# Reshaping a minibinder against a Vibrio thioesterase

The target is a thioesterase from Vibrio: MKITEFIKTFDVRFTDLNAGNHLSNHMFLAYITDHLSCYLNEHGWSLGNIYGYSTLLTEVSIKFKREVFEFDQVTLRISETNIKSRKLSIHFTATVKDKIVATSVHDYSLMKDNRISSISEDVTKLFLI

The starting minibinder is: MASLENQNLQAIQSLLKSVGELIELQDPGKYDYIVILKNNIKIEDGKIYSSWSLEVSKEKKED

Co-folded model of the target and the binder:
Amino acid sequence: MKITEFIKTFDVRFTDLNAGNHLSNHMFLAYITDHLSCYLNEHGWSLGNIYGYSTLLTEVSIKFKREVFEFDQVTLRISETNIKSRKLSIHFTATVKDKIVATSVHDYSLMKDNRISSISEDVTKLFLI
Amino acid sequence: MASLENQNLQAIQSLLKSVGELIELQDPGKYDYIVILKNNIKIEDGKIYSSWSLEVSKEKKED
């Protein structure tokens, strides 16, 4: 299964809401991170162990486009990946009823022995689109 | 064990929560809000030091 074919949904719960009665921005981040963790788990890996490397989150950008309310069903997918030198960029898209509610880019480095490593061919294959 | 990933996630969730409250107070129907969180990493003597910075910007909705 390619990473772009790994699509998951979640239902927004009351405990996910902020005081303004929409999905809290930090809960959005939590669900996005979980999506990547689940993809890695489907392939026998984790954020802490991909071929013996751990992930180091170096940058997150999030564009919030629409408010999301209790009982909305959010669909998460990975829309793009890029590997440049020693940086893995993963692009996430969140939709509700086929409308984009947020997009996010997460940049990762891979670490082994407390050193930032080059991204190996084995790791690259997990993220090819 | 508490991994670096978990510690970093908790830190940026706290920062993002604070930003979310500010955005809600400022006309959320008119703008898309862009949040950028950067991890300033320092590795010394086998120890990893991490410090997050945050930038918020907005752009007018295209609709």
């Amino acid at each position: 299964m390619k990473i772009t074919e790994f699509i998951k949904t979640f239902d927004v719960r009351f405990t996910d809401l902020n005081a303004g009665n929409h999905l809290s921005n930090h809960m959005f981040l939590a669900y996005i991170t979980d999506h990547l963790s689940c993809y890695l788990n489907e392939h026998g890996w984790s954020l802490g162990n991909i071929y013996g490397y751990s992930t180091l989150l170096t940058e997150v950008s999030i564009k919030f486009k629409r408010e999301v309310f209790e009982f909305d069903q959010v669909t998460l997918r990975i829309s793009e990946t890029n590997i440049k030198s020693r940086k893995l960029s993963i692009h996430f898209t969140a939709t509700v009823k086929d409308k984009i509610v947020a997009t996010s880019v997460h940049d990762y480095s891979l670490m082994k022995d407390n050193r930032i490593s080059s991204i190996s061919e084995d790791v690259t294959k997990l993220f090819l689109i | 064990m508490a991994s670096l990933e978990n510690q970093n996630l908790q830190a940026i969730q706290s920062l993002l929560k604070s930003v979310g409250e500010l955005i809600e107070l400022q006309d959320p129907g008119k703008y898309d809000y862009i949040v950028i969180l950067k991890n300033n990493i320092k590795i010394e003597d086998g120890k990893i030091y991490s410090s997050w910075s945050l930038e918020v910007s907005k752009e007018k909705k295209e609709d």

All structures and binding effects described here are computed predictions, not measurements.

## The binder's helix and pairing strand

The binder bearing Q13W/D32E/I36Y/N39F is predicted to stick to the target worse than the starting design, which remains the reference, the best design so far. On the binder's helix, Trp13 adds a hydrogen bond to the backbone of target His26, and on its first strand Tyr36 adds one to target Glu59. However, Glu32 loses the salt bridge from Asp32 to target Lys65, and Phe39 cannot replace the side-chain bond from Asn39 to the backbone of target Leu57. These losses may outweigh the gains.

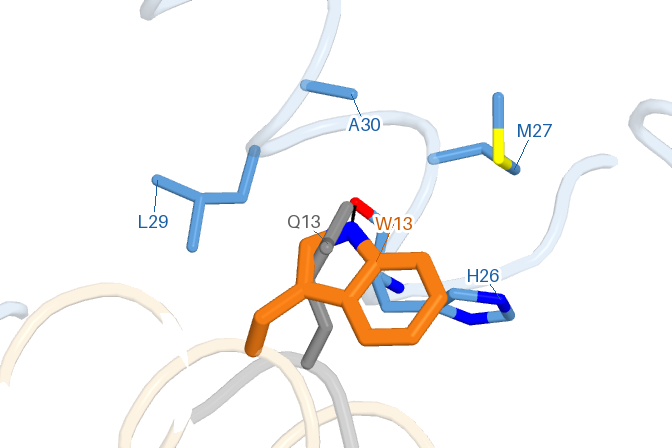
Q13W beside target His26, Leu29 and Ala30, with the old side chain gray, the new one orange and target residues blue. Only one of the repeated predictions is pictured each time, with dashes for its possible hydrogen bonds; the description keeps to bonds found in a majority of the models.

With N6L/N8A/I12L/E24A in place, predicted binding falls. All four substitutions lie in the helix. Position 6 stays off the target, Ala8 gives up a marginal contact, and Leu12 rests against target Leu29 and Leu57 as isoleucine does. The clearest change is that Ala24 lacks the hydrogen bonds from Glu24 to target Asn18 and His22, though its share of the cost is unknown.

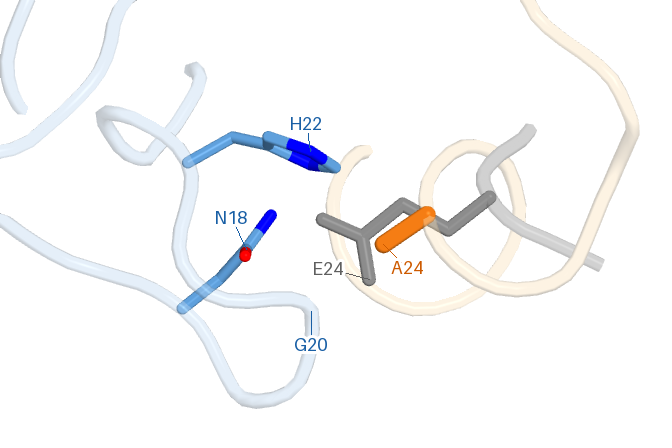
E24A near target Asn18, Gly20 and His22.

Binding with E5D/Q13F/L37F/K61E worsens in the prediction. The shorter Asp5 loses the hydrogen bond from Glu5 to the backbone of target Thr55. Phe13 shifts from target His26 to Leu29 and Ala30, while Phe37 keeps its backbone pairing with target Val60 but no longer packs there. Target Lys65 loses both its backbone bond to binder Lys61 and its salt bridge with binder Asp32, so several weakened sites could contribute.

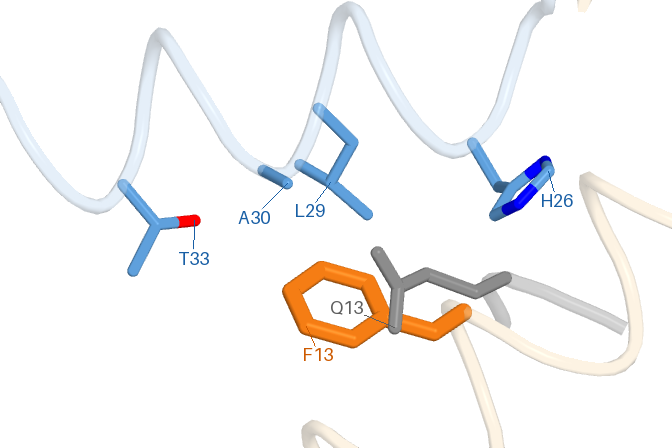
Q13F with target His26, Leu29, Ala30 and Thr33.

The binder bearing Q13R/E59D is expected to hold the target less well than the reference. Arg13 only grazes target His26, against which Gln13 sits. On the binder's second strand, Asp59 keeps the charge of Glu59 but loses its salt bridge to target Lys63, probably because aspartate is one carbon shorter.

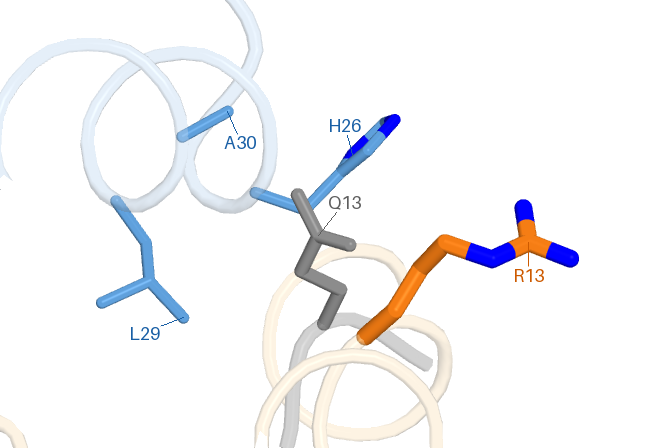
Q13R beside target His26, Leu29 and Ala30.

## The start of the helix and the edge near target Lys65

With E5T/K17Q in place, predicted binding rises, and this design becomes the reference. Thr5 keeps the hydrogen bond to the backbone of target Thr55 and adds one to its side chain, while binder Leu9 gains contact with target Leu57. Gln17 leans on target His26 just as lysine does. The contacts thus point to Thr5, whose compact, uncharged side chain may fit better against the target strand, although the substitutions are not tested separately.

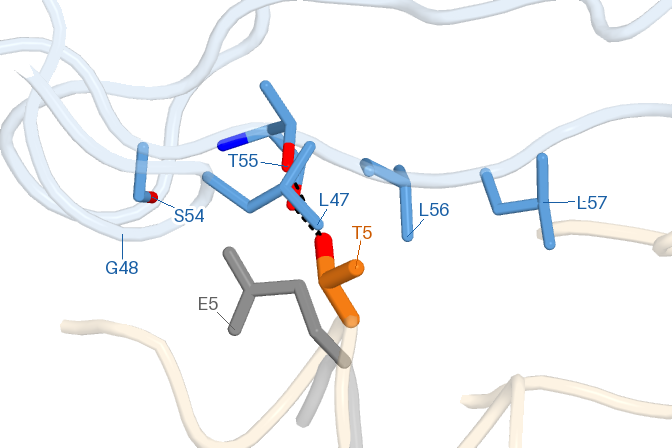
E5T among target Leu47, Ser54, Thr55 and Leu57.

Modelled binding with T5L/D32S worsens against the new reference. Leu5 reaches target Leu47, but it has no hydroxyl and the bonds to target Thr55 disappear. Ser32, short and neutral, cannot form the salt bridge to target Lys65, and binder Lys61 also lets go of that residue's backbone. The added hydrophobic contact apparently does not make up for the polar ones lost.

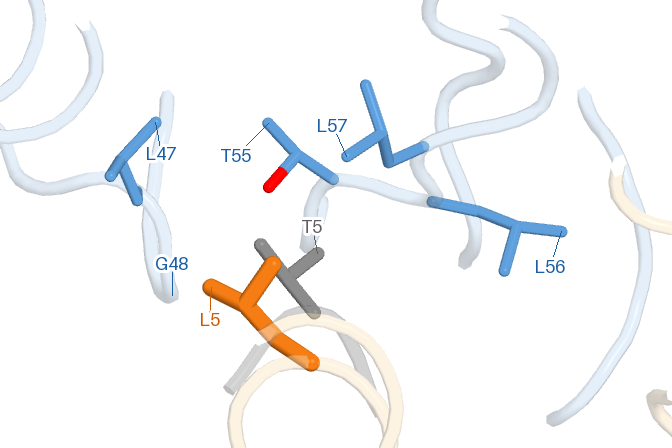
T5L near target Leu47, Thr55 and Leu57.

The binder bearing M1Y/D32Q is predicted to stick far worse than the reference. Tyr1, at the binder's N terminus, merely brushes target Ser54. Gln32 still lies against target Lys65 but has no charge to pair with it, and it leaves target Lys63. The bond from binder Lys61 is lost again. This suggests that Asp32 helps organize this edge of the interface.

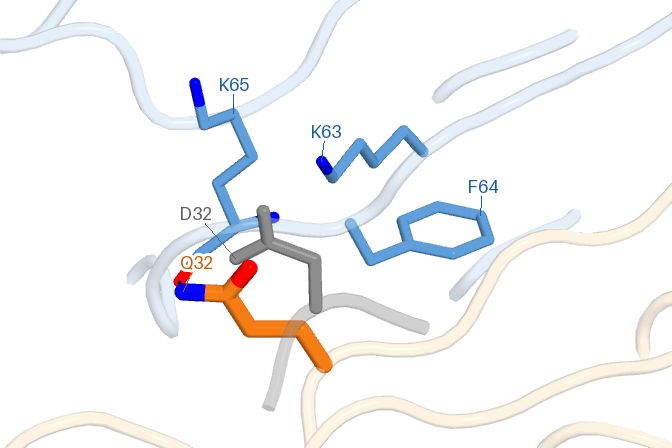
D32Q beside target Lys63, Phe64 and Lys65.

With T5S/Q13I/E24Q/D32K in place, computed binding falls sharply. Lys32 puts a positive charge beside target Lys63 and Lys65, and both lose their salt bridges to the binder, plausibly through repulsion. Ser5 makes no lasting contact, so a hydroxyl alone seems unable to stand in for threonine. Ile13 keeps only the packing against target His26, and Gln24 moves from target His22 to Asn18.

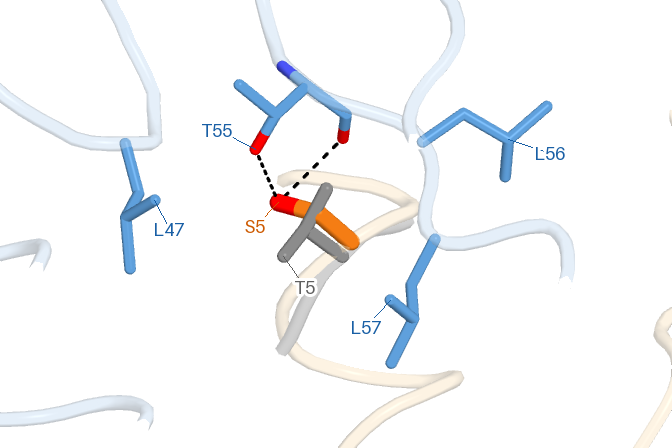
T5S with target Leu47, Thr55, Leu56 and Leu57.

Binding with A2S/T5E is predicted to worsen. Binder position 2 stays clear of the target either way, which makes this step mostly a test of position 5. The restored glutamate makes no hydrogen bond to target Thr55 here, and binder Leu9 slips off target Leu57. Since Gln17 is still present, the result supports Thr5 as the likely source of the earlier gain.

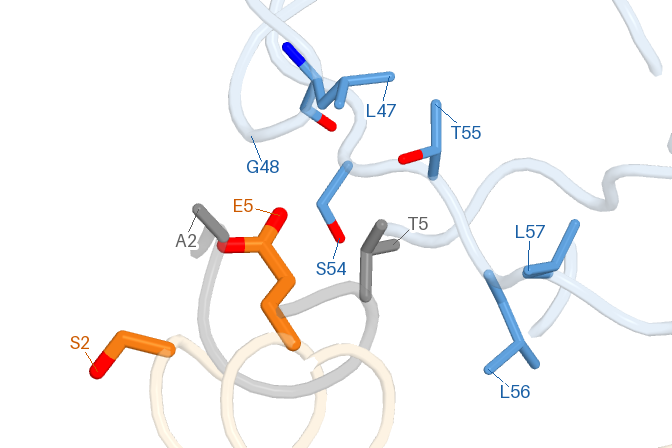
T5E and A2S near target Leu47, Gly48, Ser54 and Thr55.

## The surface between target Leu29 and Val60

The binder bearing M1T/V35F/L37F/I48T is modelled to grip less well than the reference. Both phenylalanines preserve the first strand's backbone pairing, but their bulk brings no new partners: Phe35 meets target Phe64 as valine does, and Phe37 again loses the packing of leucine against target Val60. Binder Asn39 and Trp52 also disengage from target Leu57, perhaps because of crowding. On the second strand, the smaller Thr48 largely withdraws from target Met111 and Asn114, while terminal Thr1 hardly engages.

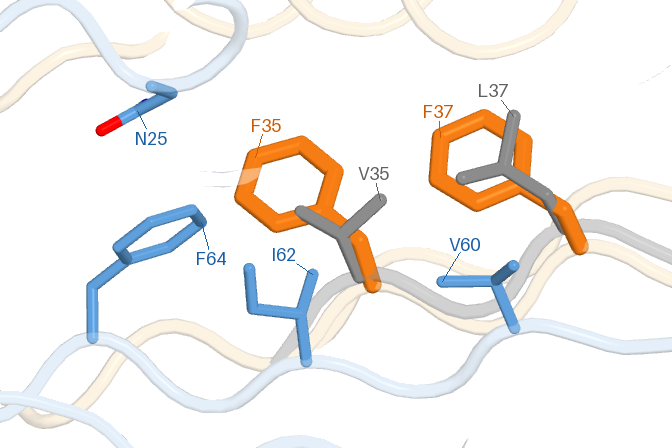
V35F and L37F facing target Asn25, Val60, Ile62 and Phe64.

With M1N/N8K/L9Y/Q13H in place, predicted binding drops. Asn1 and Lys8 only skim the target. Tyr9 gains a hydrogen bond to target Thr55, but binder Thr5 loses its own bonds to that residue. Likewise, His13 bonds to target Thr33 while giving up the bond that Gln13 makes to the backbone of target His26 in the reference. New hydrogen bonds may offer little when they displace existing ones.

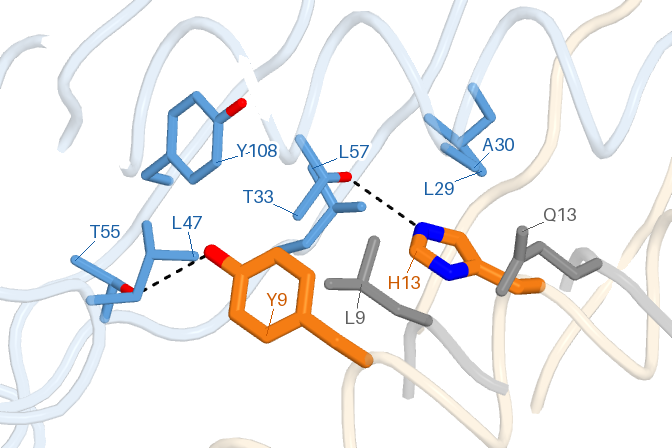
L9Y and Q13H with target Leu29, Thr33, Leu47 and Thr55.

Binding with M1S/N8S/I12A/Q13I improves in the prediction, and all four substitutions pass into the reference. The backbone of Ser1 bonds to target Ser54. Ser8 fits against target Leu57 and bonds to its backbone, where Asn8 hardly makes contact. Ile13 trades the glutamine's hydrogen bond for nonpolar contact across target His26, Leu29 and Ala30. Ala12 recedes from target Leu29, and Thr5 exchanges its bond to the side chain of target Thr55 for contact with Leu47. Smaller residues at 8 and 12 may let the helix seat better, but no substitution can be credited alone.

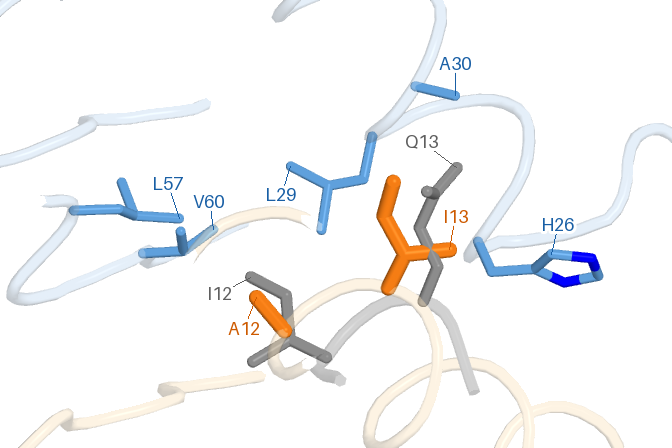
Q13I and I12A beside target His26, Leu29, Ala30 and Leu57.

The binder bearing S8M/N39L is expected to stick far worse than this new reference. Ser8 on the helix and Asn39 on the first strand both hydrogen-bond to the backbone of target Leu57. Their nonpolar replacements still touch the target but make neither bond, and the extra bonds formed by binder Thr5 do not compensate. Covering polar backbone groups without suitable partners is a likely cost.

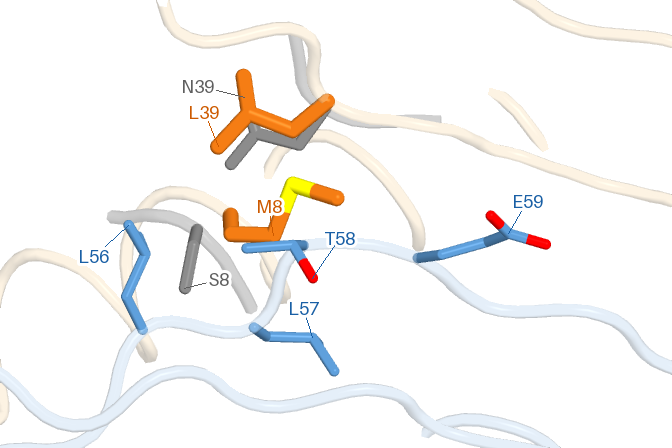
N39L and S8M along target Leu56, Leu57, Thr58 and Glu59.

With T5Y/I13A/Y33W/W52L in place, modelled binding falls steeply. Tyr5 spreads over target Thr33, Leu47 and Thr55 to Leu57, yet the bond to the Thr55 backbone goes, and binder Ser8 leaves target Leu57. The large ring may be wedging the helix away. Ala13 surrenders most of the isoleucine's packing, and Leu52 on the second strand misses target Leu57, which tryptophan reaches. Trp33 preserves the backbone pairing with target Phe64.

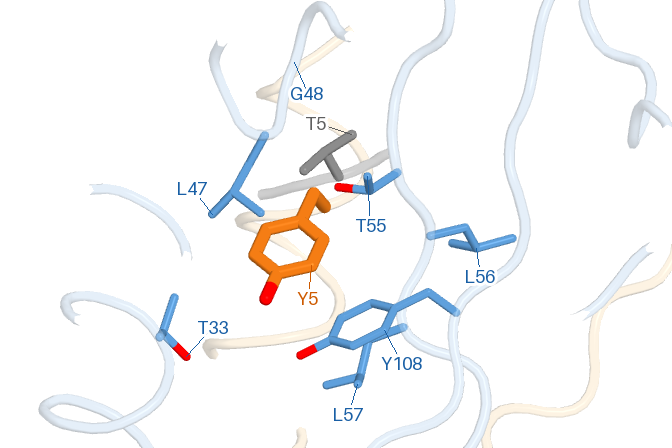
T5Y among target Thr33, Leu47, Thr55 and Leu57.

## The flanking target loops and the region around binder Trp52

Predicted binding with E24P/I36T/I43E/K47E holds about level, and the reference is unchanged. Pro24 abandons target Asn18 and His22. On the first strand, Thr36 adds a hydrogen bond to target Ser61, while Glu43 keeps contact with target Ile116, bonds to its backbone and forms a salt bridge with target Arg86. Glu47 only grazes target Asn114. Gains and losses may cancel, or these polar contacts may simply be worth little.

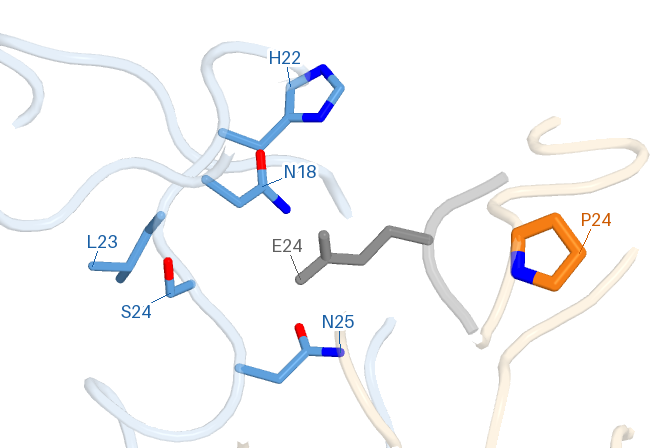
E24P near target Asn18, His22 and Asn25.

The binder bearing E24T/W52M is predicted to stick about as well as the reference, which is kept. Thr24 stays against target His22 without the glutamate's bond to Asn18. Met52 loses the tryptophan's contact with target Leu57, and binder Ser8 no longer packs there, though its hydrogen bond survives. With no new contact to offset these losses, neither Glu24 nor Trp52 appears essential.

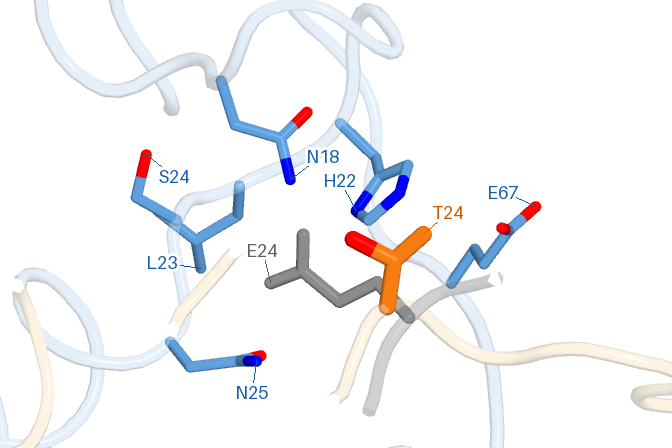
E24T beside target Asn18, His22 and Glu67.

With S1M/S8A/Q17K/W52F in place, computed binding falls a long way. Met1 loses the bond to target Ser54, Phe52 does not reach target Leu57, and Lys17 still rests on target His26. Ala8 packs against target Leu57 but lacks the hydroxyl needed to bond to its backbone, and new bonds from binder Thr5 do not rescue the design. Because the previous step tolerates losing the Trp52 contact, the missing serines are the stronger suspects, particularly Ser8.

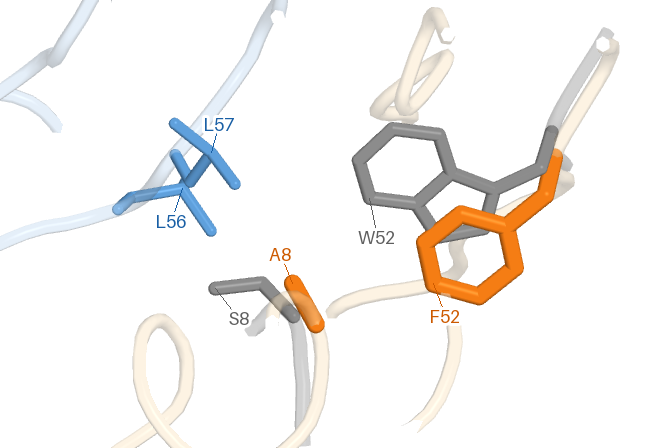
S8A and W52F next to target Leu56 and Leu57.

## The whole interface

The best design carries M1S/E5T/N8S/I12A/Q13I/K17Q. It is predicted to bind far better than the starting design, and its interface is modelled with confidence.

Its sequence is: SASLTNQSLQAAISLLQSVGELIELQDPGKYDYIVILKNNIKIEDGKIYSSWSLEVSKEKKED

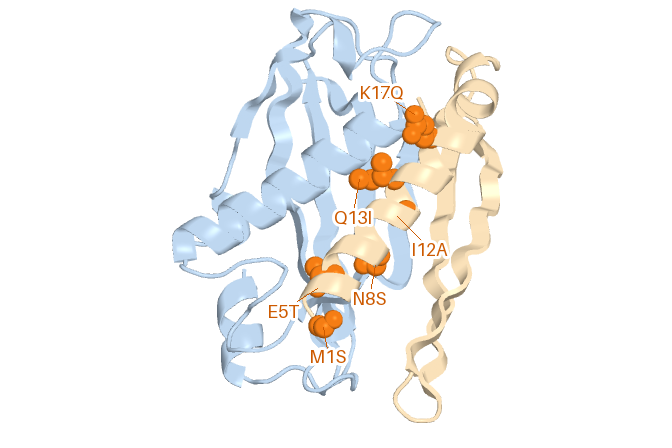
The final complex, with the target pale blue, the binder pale orange and side chains that differ from the start as orange spheres.

The predictions favor a binder that pairs its first strand, through positions 33, 35, 37 and 39, with the target strand from Thr58 to Phe64, and lays its helix alongside. Every step changes several residues, so the preferences at individual positions are inferences.

Near the backbone of target Thr55 and Leu57, they favor compact side chains that form hydrogen bonds: binder Thr5, Ser8 and Asn39, with Ser1 close to target Ser54. Against the target helix, they favor nonpolar packing by binder Leu9, Ile13 and Leu16, accompanied by a small Ala12. Opposite target Lys65 and Lys63, they favor acids of suitable length, binder Asp32 and Glu59. Binder positions 24 and 52 appear more tolerant.

The changes to avoid are those that accompany weaker predicted binding: bulky or acidic residues, or even serine, in place of binder Thr5, nonpolar residues at 8 or 39, phenylalanine at 37, and replacements for Asp32 that break its salt bridge.